A tyrosine on a loop of the target, a DUF4176 domain-containing protein from Bacillaceae, meets two complementarity-determining regions of a nanobody at once, CDR1 and CDR3. Around it lie hydrophobic strand residues and charged side chains. All structures and binding outcomes here are computed predictions, and none comes from an assay.

Target: MQFNLIPLGSVVKLEGAAKPVVVHGYEQQKYDSKEIYDYISVPFPEGHIRPDYSIFFNREDIEEVLHVGYSTPEDKKLREEADSRLKK

Starting nanobody: QVQLVESGGGSVQAGGSLRLSCAASGVTFFFSIEGWFRQAPGKQREFVAAIKYIRRSTYYADSVKGRFTITRDNAKNTMYLQMDSLKPEDTAVYYCNAVLENKYGPDKEYWGQGTQVTVSS

Predicted complex (target, then binder):
Amino acid sequence: MQFNLIPLGSVVKLEGAAKPVVVHGYEQQKYDSKEIYDYISVPFPEGHIRPDYSIFFNREDIEEVLHVGYSTPEDKKLREEADSRLKK
Amino acid sequence: QVQLVESGGGSVQAGGSLRLSCAASGVTFFFSIEGWFRQAPGKQREFVAAIKYIRRSTYYADSVKGRFTITRDNAKNTMYLQMDSLKPEDTAVYYCNAVLENKYGPDKEYWGQGTQVTVSS
């Protein structure tokens, strides 16, 4: 099981869900909420839809990683920094 | 446009069962939360049951726990409410509800037109 944040552009299947999502951000809150989620995403293959629909989830919700996004040392460092804040 | 259509309502004697369906159309994605509310004449609309998209977690009003079961068929994009051990106080118009979560504004909600359930003593 993956414990660390995965790169932007990764595509994952969430437990119980019928369609995959594309990761496009970390450490996010829903409107008017204090709960912080590991990831914010858009549906695959629709992407960004109107109204501004977003899927918030945590690493524990991932059933399968279908595609790992582009990764560099710089991206990894940023993900590790965000992860240290989330794991408190 | 997104449309929610309820079916399966009707009349039944106390102790009987009904299964309500809510089919979603006009959408190629799935809602964050789906559920059922009901409204009896002269009363406010009240929560009955909900199911989340992720993990299919379910939630029930205390008055229906153990008697009602909410489920979802992803292939048909349809939500169901199995209602067993029905009581006269379950008589109401039942509405399906669906929610899209939003980052920068309030959630978007969609409602069906309702289906009548009548339970005779």
């Amino acid at each position: 099981m993956q414990f660390n944040l995965i790169p932007l552009g990764s595509v994952v299947k969430l437990e119980g869900a019928a369609k995959p999502v594309v990761v496009h951000g970390y450490e996010q809150q829903k409107y008017d909420s204090k709960e912080i989620y590991d990831y914010i995403s858009v549906p695959f293959p629709e992407g960004h839809i109107r109204p501004d629909y977003s899927i918030f989830f945590n690493r524990e919700d991932i059933e399968e990683v279908l595609h790992v996004g582009y990764s560099t040392p710089e991206d990894k460092k940023l993900r590790e920094e965000a992860d240290s804040r989330l794991k408190k | 446009q997104v449309q929610l259509v309820e079916s399966g309502g009707g009349s039944v004697q106390a102790g009987g069962s009904l299964r309500l369906s809510c089919a979603a159309s006009g959408v190629t994605f799935f809602f964050s939360i789906e559920g059922w509310f009901r409204q009896a004449p002269g009363k406010q609309r009240e929560f009955v049951a909900a199911i989340k998209y992720i993990r299919r977690s379910t939630y029930y009003a205390d008055s229906v726990k153990g008697r009602f079961t909410i489920t979802r068929d992803n292939a048909k994009n349809t939500m169901y409410l199995q209602m067993d051990s029905l009581k006269p106080e379950d008589t109401a118009v039942y509405y399906c509800n669906a929610v899209l979560e939003n980052k920068y504004g309030p959630d978007k909600e969609y409602w069906g037109q309702g289906t009548q359930v009548t339970v005779s003593s």

Numbering runs sequentially along each chain, with no antibody scheme. Each variant is built on and compared with the reference, the best design so far.

## Variant 1: K103Y

The binder's Lys103, in CDR3, hydrogen-bonds to target Gln28 and the Gln29 backbone and lies against Ile40 and Phe56. Substituting tyrosine is predicted to diminish binding. The complex cannot be modelled with confidence, perhaps because a rigid ring fits poorly where a flexible chain lay.

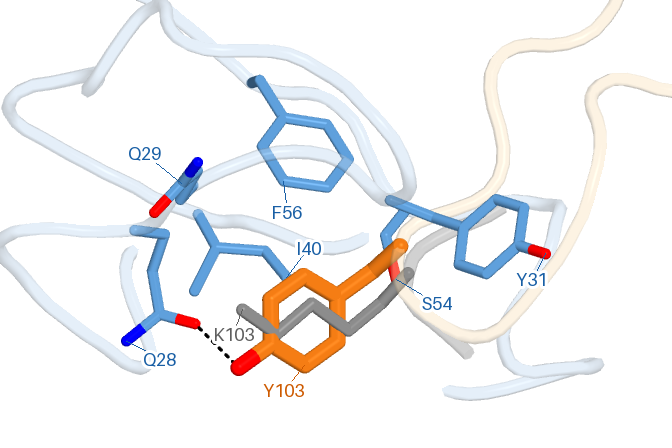
K103Y near target Gln28, Gln29, Ile40 and Phe56, with the old side chain gray, the new one orange and target residues blue. Each close-up shows one of several predicted models, with close polar atoms joined by dashes; some don't hold up in repeat predictions, and the text doesn't count them.

## Variant 2: T28K

Thr28 in CDR1 only grazes target Lys19 and Glu46. With lysine there, the variant ranks about level with the reference and is not retained. The lysine merely brushes Glu46 and Ile49, so its charge apparently finds no firm partner.

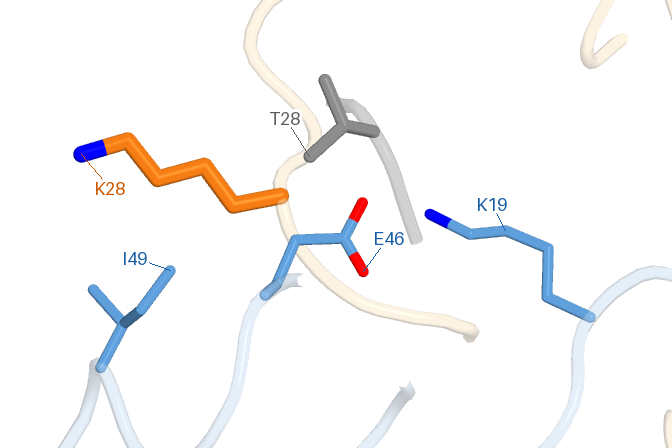
T28K beside target Lys19, Glu46 and Ile49.

## Variant 3: N102H

Asn102 in CDR3 pairs its backbone with that of target Tyr31 and rests on Asp52. Histidine leaves predicted binding essentially unchanged, and the reference stands. Both contacts persist, while binder Tyr53 reaches target Ala18 and binder Lys108 forms a salt bridge with Asp52. A main-chain bond plausibly depends little on the side chain.

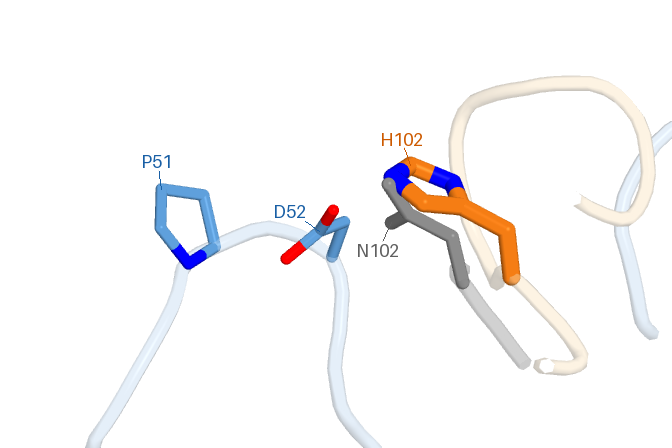
N102H with target Pro51 and Asp52.

## Variant 4: E101D/G105N

In CDR3, Glu101 forms a salt bridge with target Lys30, and Gly105 lightly touches target Tyr31. The pair of substitutions brings a large predicted loss, with no reliable binding geometry. Aspartate may hold its charge in the wrong place, or asparagine may disturb the loop; the two cannot be separated.

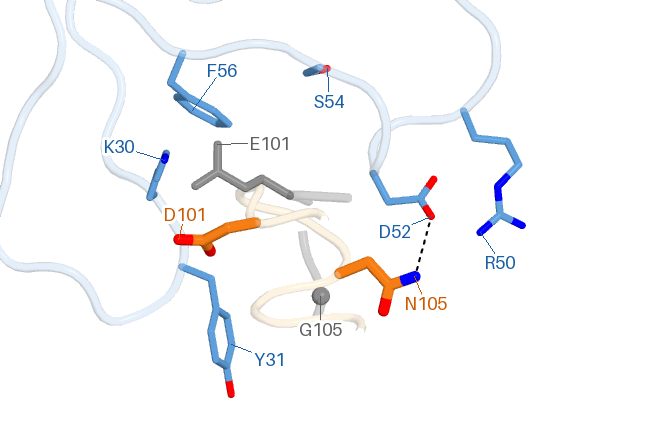
E101D/G105N with target residues including Lys30, Tyr31 and Asp52.

## Variant 5: T28P/N102G

These substitutions replace the binder's marginal Thr28 and the Asn102 that meets target Tyr31 and Asp52. The variant scores much like the reference, which stays. Proline skims Glu46 and Ile49, and glycine keeps the backbone bond to Tyr31 while giving up Asp52. The side chain at 102 seems dispensable in this setting.

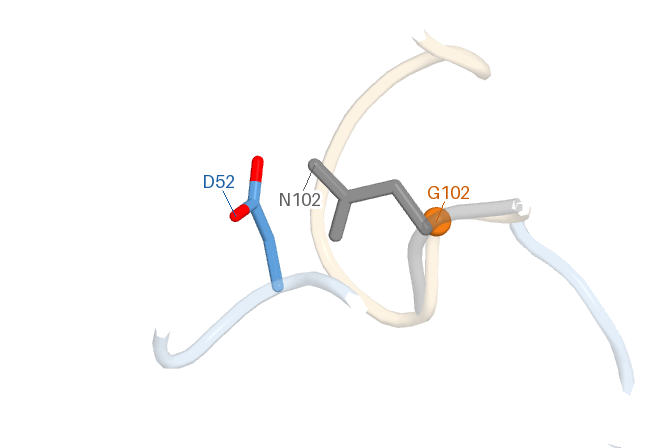
N102G beside target Asp52.

## Variant 6: T28A/R55Y

Alongside the peripheral Thr28, this variant alters Arg55 in CDR2. The arginine forms salt bridges with target Glu15 and Asp61, bonds to the Glu60 backbone, and pairs its own backbone with that of Glu15. The result is a far poorer predicted binder, with an uncertain placement. Since position 28 has tolerated other residues, the likelier cause is the loss of positive charge in an acidic patch.

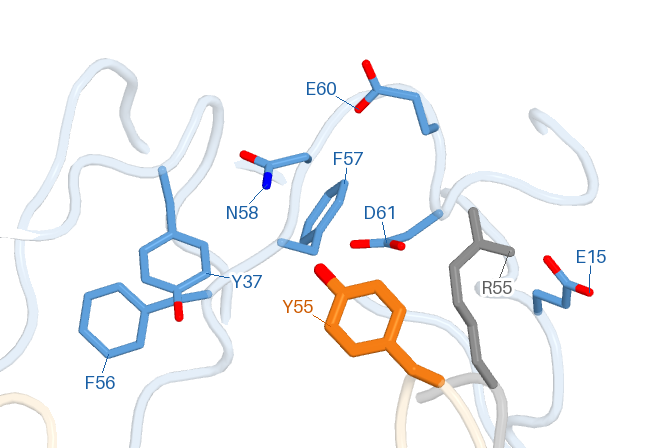
R55Y laid onto the reference pose, near target Glu15, Glu60 and Asp61.

## Variant 7: F30L/E101N

Phe30 in CDR1 lies on target Ala18 and Lys19 and makes a backbone hydrogen bond with target Tyr53, while Glu101 pairs with Lys30. Predicted binding hardly moves, so neither substitution is kept. Leucine settles against Pro43 and Ile55, and asparagine against Lys30 and Phe56. This new packing may offset the missing salt bridge.

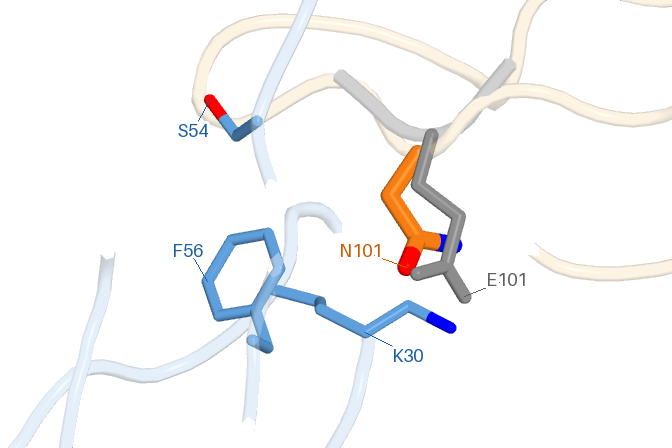
E101N among target Lys30, Ser54 and Phe56.

## Variant 8: I54V

Ile54 in CDR2 sits against target Leu14 and Asp61. Valine, one carbon smaller, ranks worse and yields no dependable model of the complex. The extra reach of isoleucine probably helps fill the space beside Leu14.

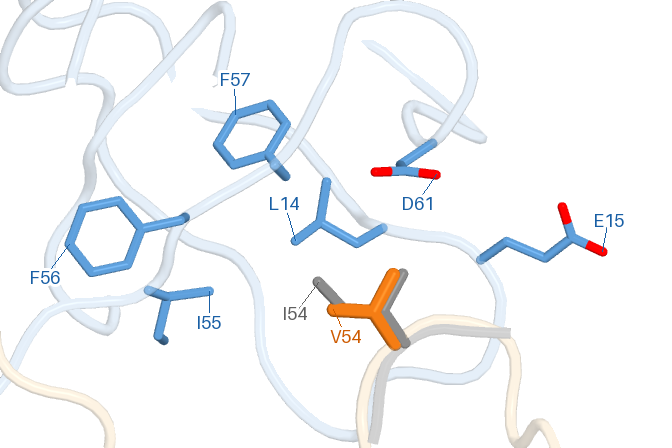
I54V with target residues including Leu14, Phe57 and Asp61.

## Variant 9: K103N

Asparagine replaces the binder lysine that bonds to target Gln28 and Gln29 and covers Ile40 and Phe56. The variant scores far below the reference, and its position on the target is unresolved. A short polar amide may neither reach the glutamines nor suit the hydrophobic surface.

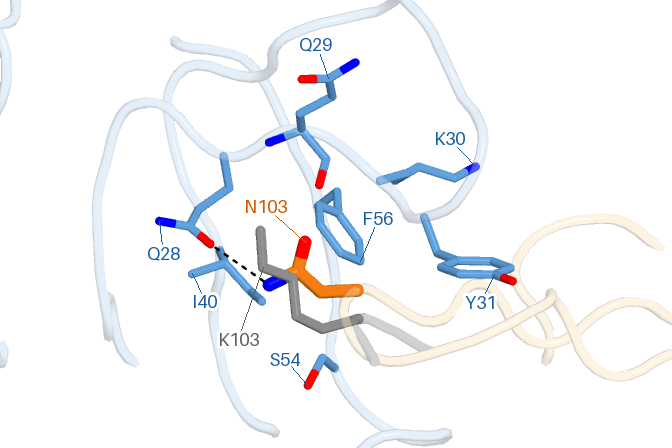
K103N near target Gln28, Gln29, Ile40 and Phe56.

## Variant 10: Y53A/K103A

The binder's Tyr53, in CDR2, rests on target Ala17 and bonds to the backbone of Ala18 and Lys19; Lys103 reaches Gln28, Gln29, Ile40 and Phe56. Trimming both to alanine is predicted to boost binding greatly, and this becomes the reference.

Ala53 only skirts target Glu15 to Ala17, and Ala103 touches Phe56. CDR1 gains contacts: Phe29 meets target Pro43, and Phe30 meets Ala17 and Val21. Removing bulk may let these rings seat more closely, and a methyl group may suit Phe56 better than a ring or amide does. Neither substitution can be credited alone.

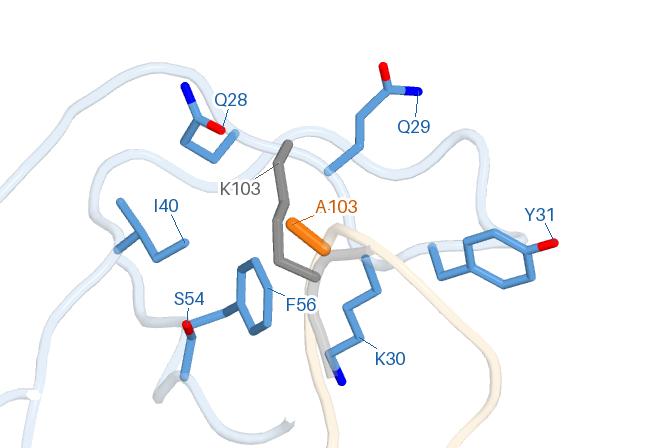
K103A with target residues including Gln28, Ile40 and Phe56.

## Variant 11: A53Y/R55G

Tyrosine returns in place of the lightly engaged Ala53, and glycine replaces the Arg55 that bridges target Glu15 and Asp61. A large predicted loss follows, without a trustworthy pose. Losing the salt bridges could explain it, although the restored bulk may contribute.

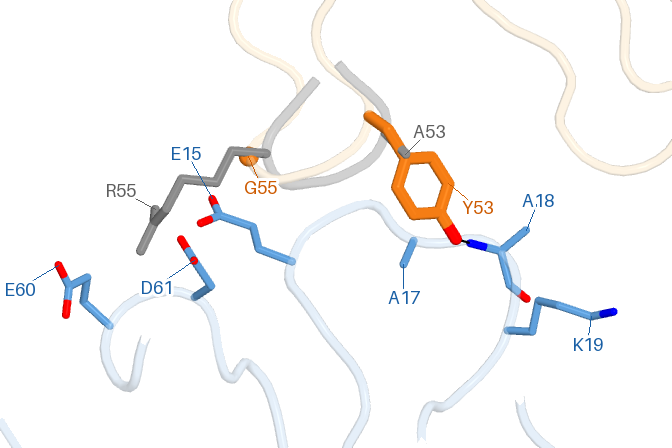
A53Y/R55G near target Glu15, Ala17, Ala18, Lys19, Glu60 and Asp61.

## Variant 12: G105Q

Gly105 in CDR3 makes only glancing contact with target Tyr31. Glutamine gives a predicted gain and is carried into the reference.

The new side chain just brushes Tyr31 and Asp52. Elsewhere, binder Ser32 gains a backbone hydrogen bond with target Tyr53 and binder Lys108 meets Pro51. Binder Leu100 and Tyr110 lose target Arg50, and Asn102 loses target Tyr53. The benefit may be indirect, through a resettling of the loops.

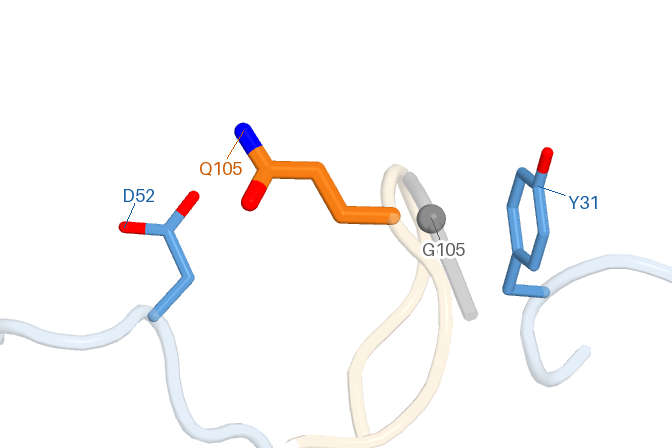
G105Q beside target Tyr31 and Asp52.

## Variant 13: R55S

Here the binder's Arg55, with its links to target Glu15, Glu60 and Asp61, is changed alone. Serine ranks far worse, and no convincing complex emerges. This isolates the arginine's importance: a short, neutral hydroxyl presumably cannot span two carboxylates or balance their charge.

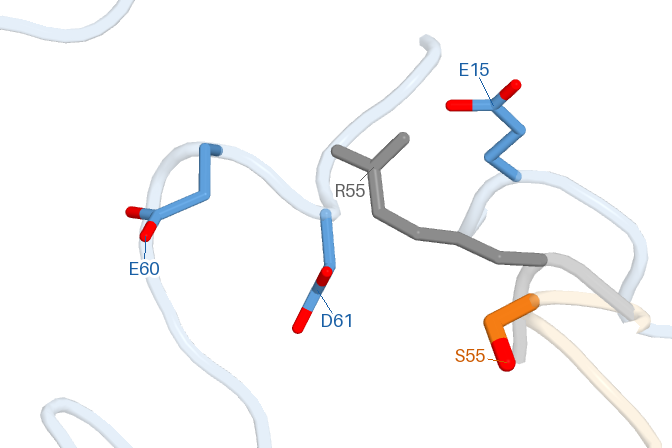
R55S laid onto the reference pose, with target Glu15, Glu60 and Asp61.

## Variant 14: Q105F

The binder's Gln105 sits at the fringe of target Tyr31 and Asp52. With phenylalanine, the variant scores below the reference. The ring lies on Pro51 and Asp52, and binder Asn102 gains a bond to the Asp52 backbone, but Ser32 loses its bond with target Tyr53. The added packing may come at the cost of shifting the binder.

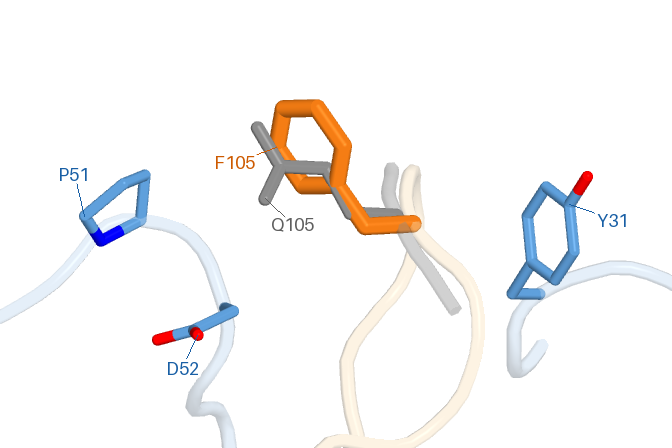
Q105F with target Tyr31, Pro51 and Asp52.

## Variant 15: S32H/R55G

Ser32 in CDR1 makes the backbone hydrogen bond with target Tyr53, and Arg55 engages Glu15, Glu60 and Asp61. Replacing both is predicted to diminish binding sharply and leaves the docking uncertain. Removal of the arginine is probably sufficient, so little can be concluded about histidine.

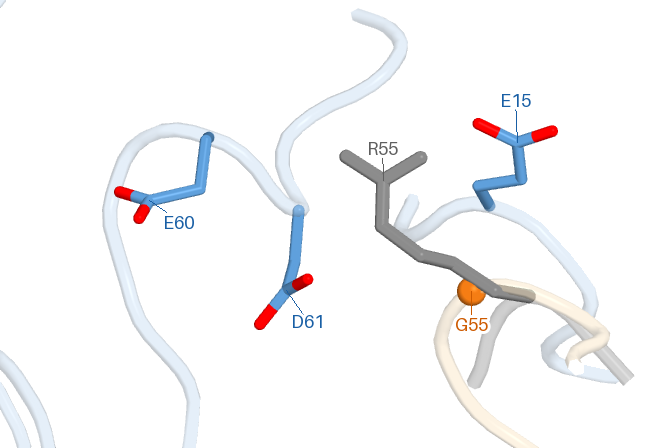
R55G near target Glu15, Glu60 and Asp61.

## Variant 16: K52G/N102G

Lys52 in CDR2 lies close to the like charge of target Lys30, while Asn102 contacts Tyr31 and Asp52. The double glycine variant is a much poorer predicted binder, with no well-defined pose. The contacts do not explain this, since removing a repulsion should help and Gly102 was tolerated on the starting design. Lys52 may support its loop, or two glycines may add too much flexibility.

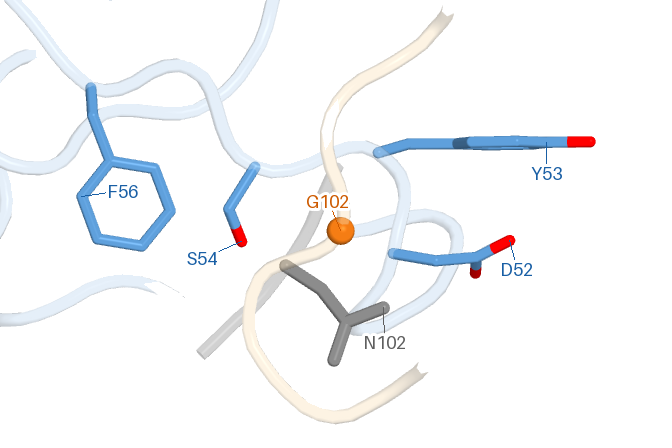
N102G with target Asp52, Tyr53, Ser54 and Phe56.

## Variant 17: T28P/L100A

In the current reference, Thr28 makes a backbone hydrogen bond with target Lys19 and a further bond to Glu46. Leu100 in CDR3 rests on target Tyr53. The variant ranks far worse.

Pro28 lies against Glu46 and Ile49 without either bond, and Ala100 still touches Tyr53. Binder Glu101 gains Phe56 and Asn102 bonds to the Asp52 backbone, but the Ser32 bond and the Lys108 contact with Pro51 disappear. Proline, tolerated when Thr28 was barely engaged, may now cost more, though the smaller side chain at 100 could also be responsible.

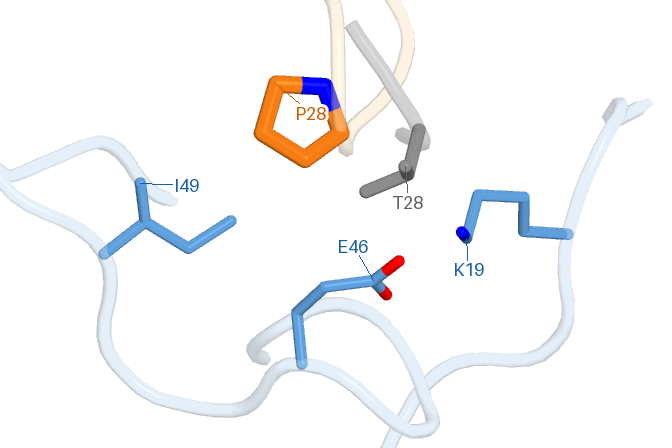
T28P beside target Lys19, Glu46 and Ile49.

## Variant 18: F30M/R55W

The binder's Phe30 now contacts target Ala17, Lys19, Val21 and Ile55 and keeps its backbone bond with Tyr53; Arg55 still bridges Glu15 and Asp61. Together the substitutions cause a large predicted loss, and the complex is not confidently placed. Tryptophan offers size without charge, which fits the other results at 55. The effect of methionine remains unknown.

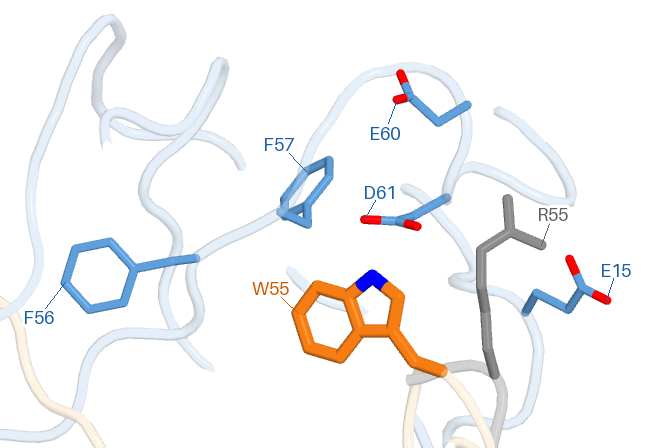
R55W laid onto the reference pose, with target Glu15, Phe56, Phe57, Glu60 and Asp61.

## Variant 19: E101M

The binder's Glu101 holds its salt bridge to target Lys30 and a backbone pairing with Ser54. Methionine scores far below the reference.

It keeps the Ser54 pairing and lies on Lys30 and Phe56. Binder Asp107 takes over the salt bridge and Asn102 bonds to the Asp52 backbone, while Phe29 loses Ile49 and Ser32 loses its bond with target Tyr53. Because asparagine was tolerated earlier alongside F30L, charge may not be the whole explanation; a polar group of suitable shape may help keep the loops aligned.

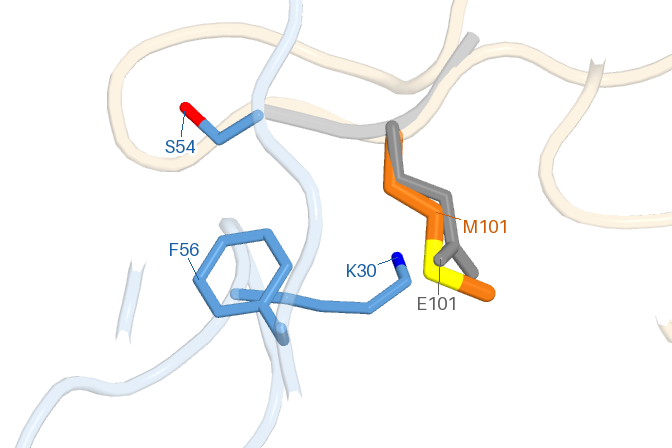
E101M among target Lys30, Ser54 and Phe56.

## What the predictions favor

The best design is variant 12, which carries Y53A/K103A/G105Q. It ranks far better than the start, and its interface is modelled with confidence.

Final nanobody: QVQLVESGGGSVQAGGSLRLSCAASGVTFFFSIEGWFRQAPGKQREFVAAIKAIRRSTYYADSVKGRFTITRDNAKNTMYLQMDSLKPEDTAVYYCNAVLENAYQPDKEYWGQGTQVTVSS

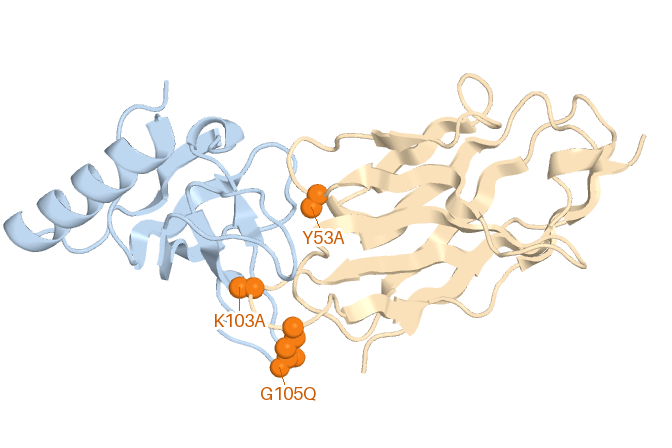
The final complex, with the target pale blue, the binder pale orange and side chains that differ from the start as orange spheres.

The predictions most consistently favor arginine at binder position 55, facing target Glu15 and Asp61, with isoleucine at 54 against Leu14. Glutamate at 101 suits target Lys30. In the model, Phe29, Phe30 and Leu100 supply hydrophobic contact around target Tyr53, Pro43, Val21 and Ile55, supported by hydrogen bonds from Thr28 and Ser32. Position 102 appears to work mainly through its backbone. Alanines at 53 and 103 are favored as a pair, and glutamine is preferred to glycine or phenylalanine at 105.

The substitutions to avoid, on these predictions, are neutral residues at 55, valine at 54, methionine at 101, and tyrosine or asparagine at 103. Added packing deserves caution when it disturbs the hydrogen bond between binder Ser32 and target Tyr53.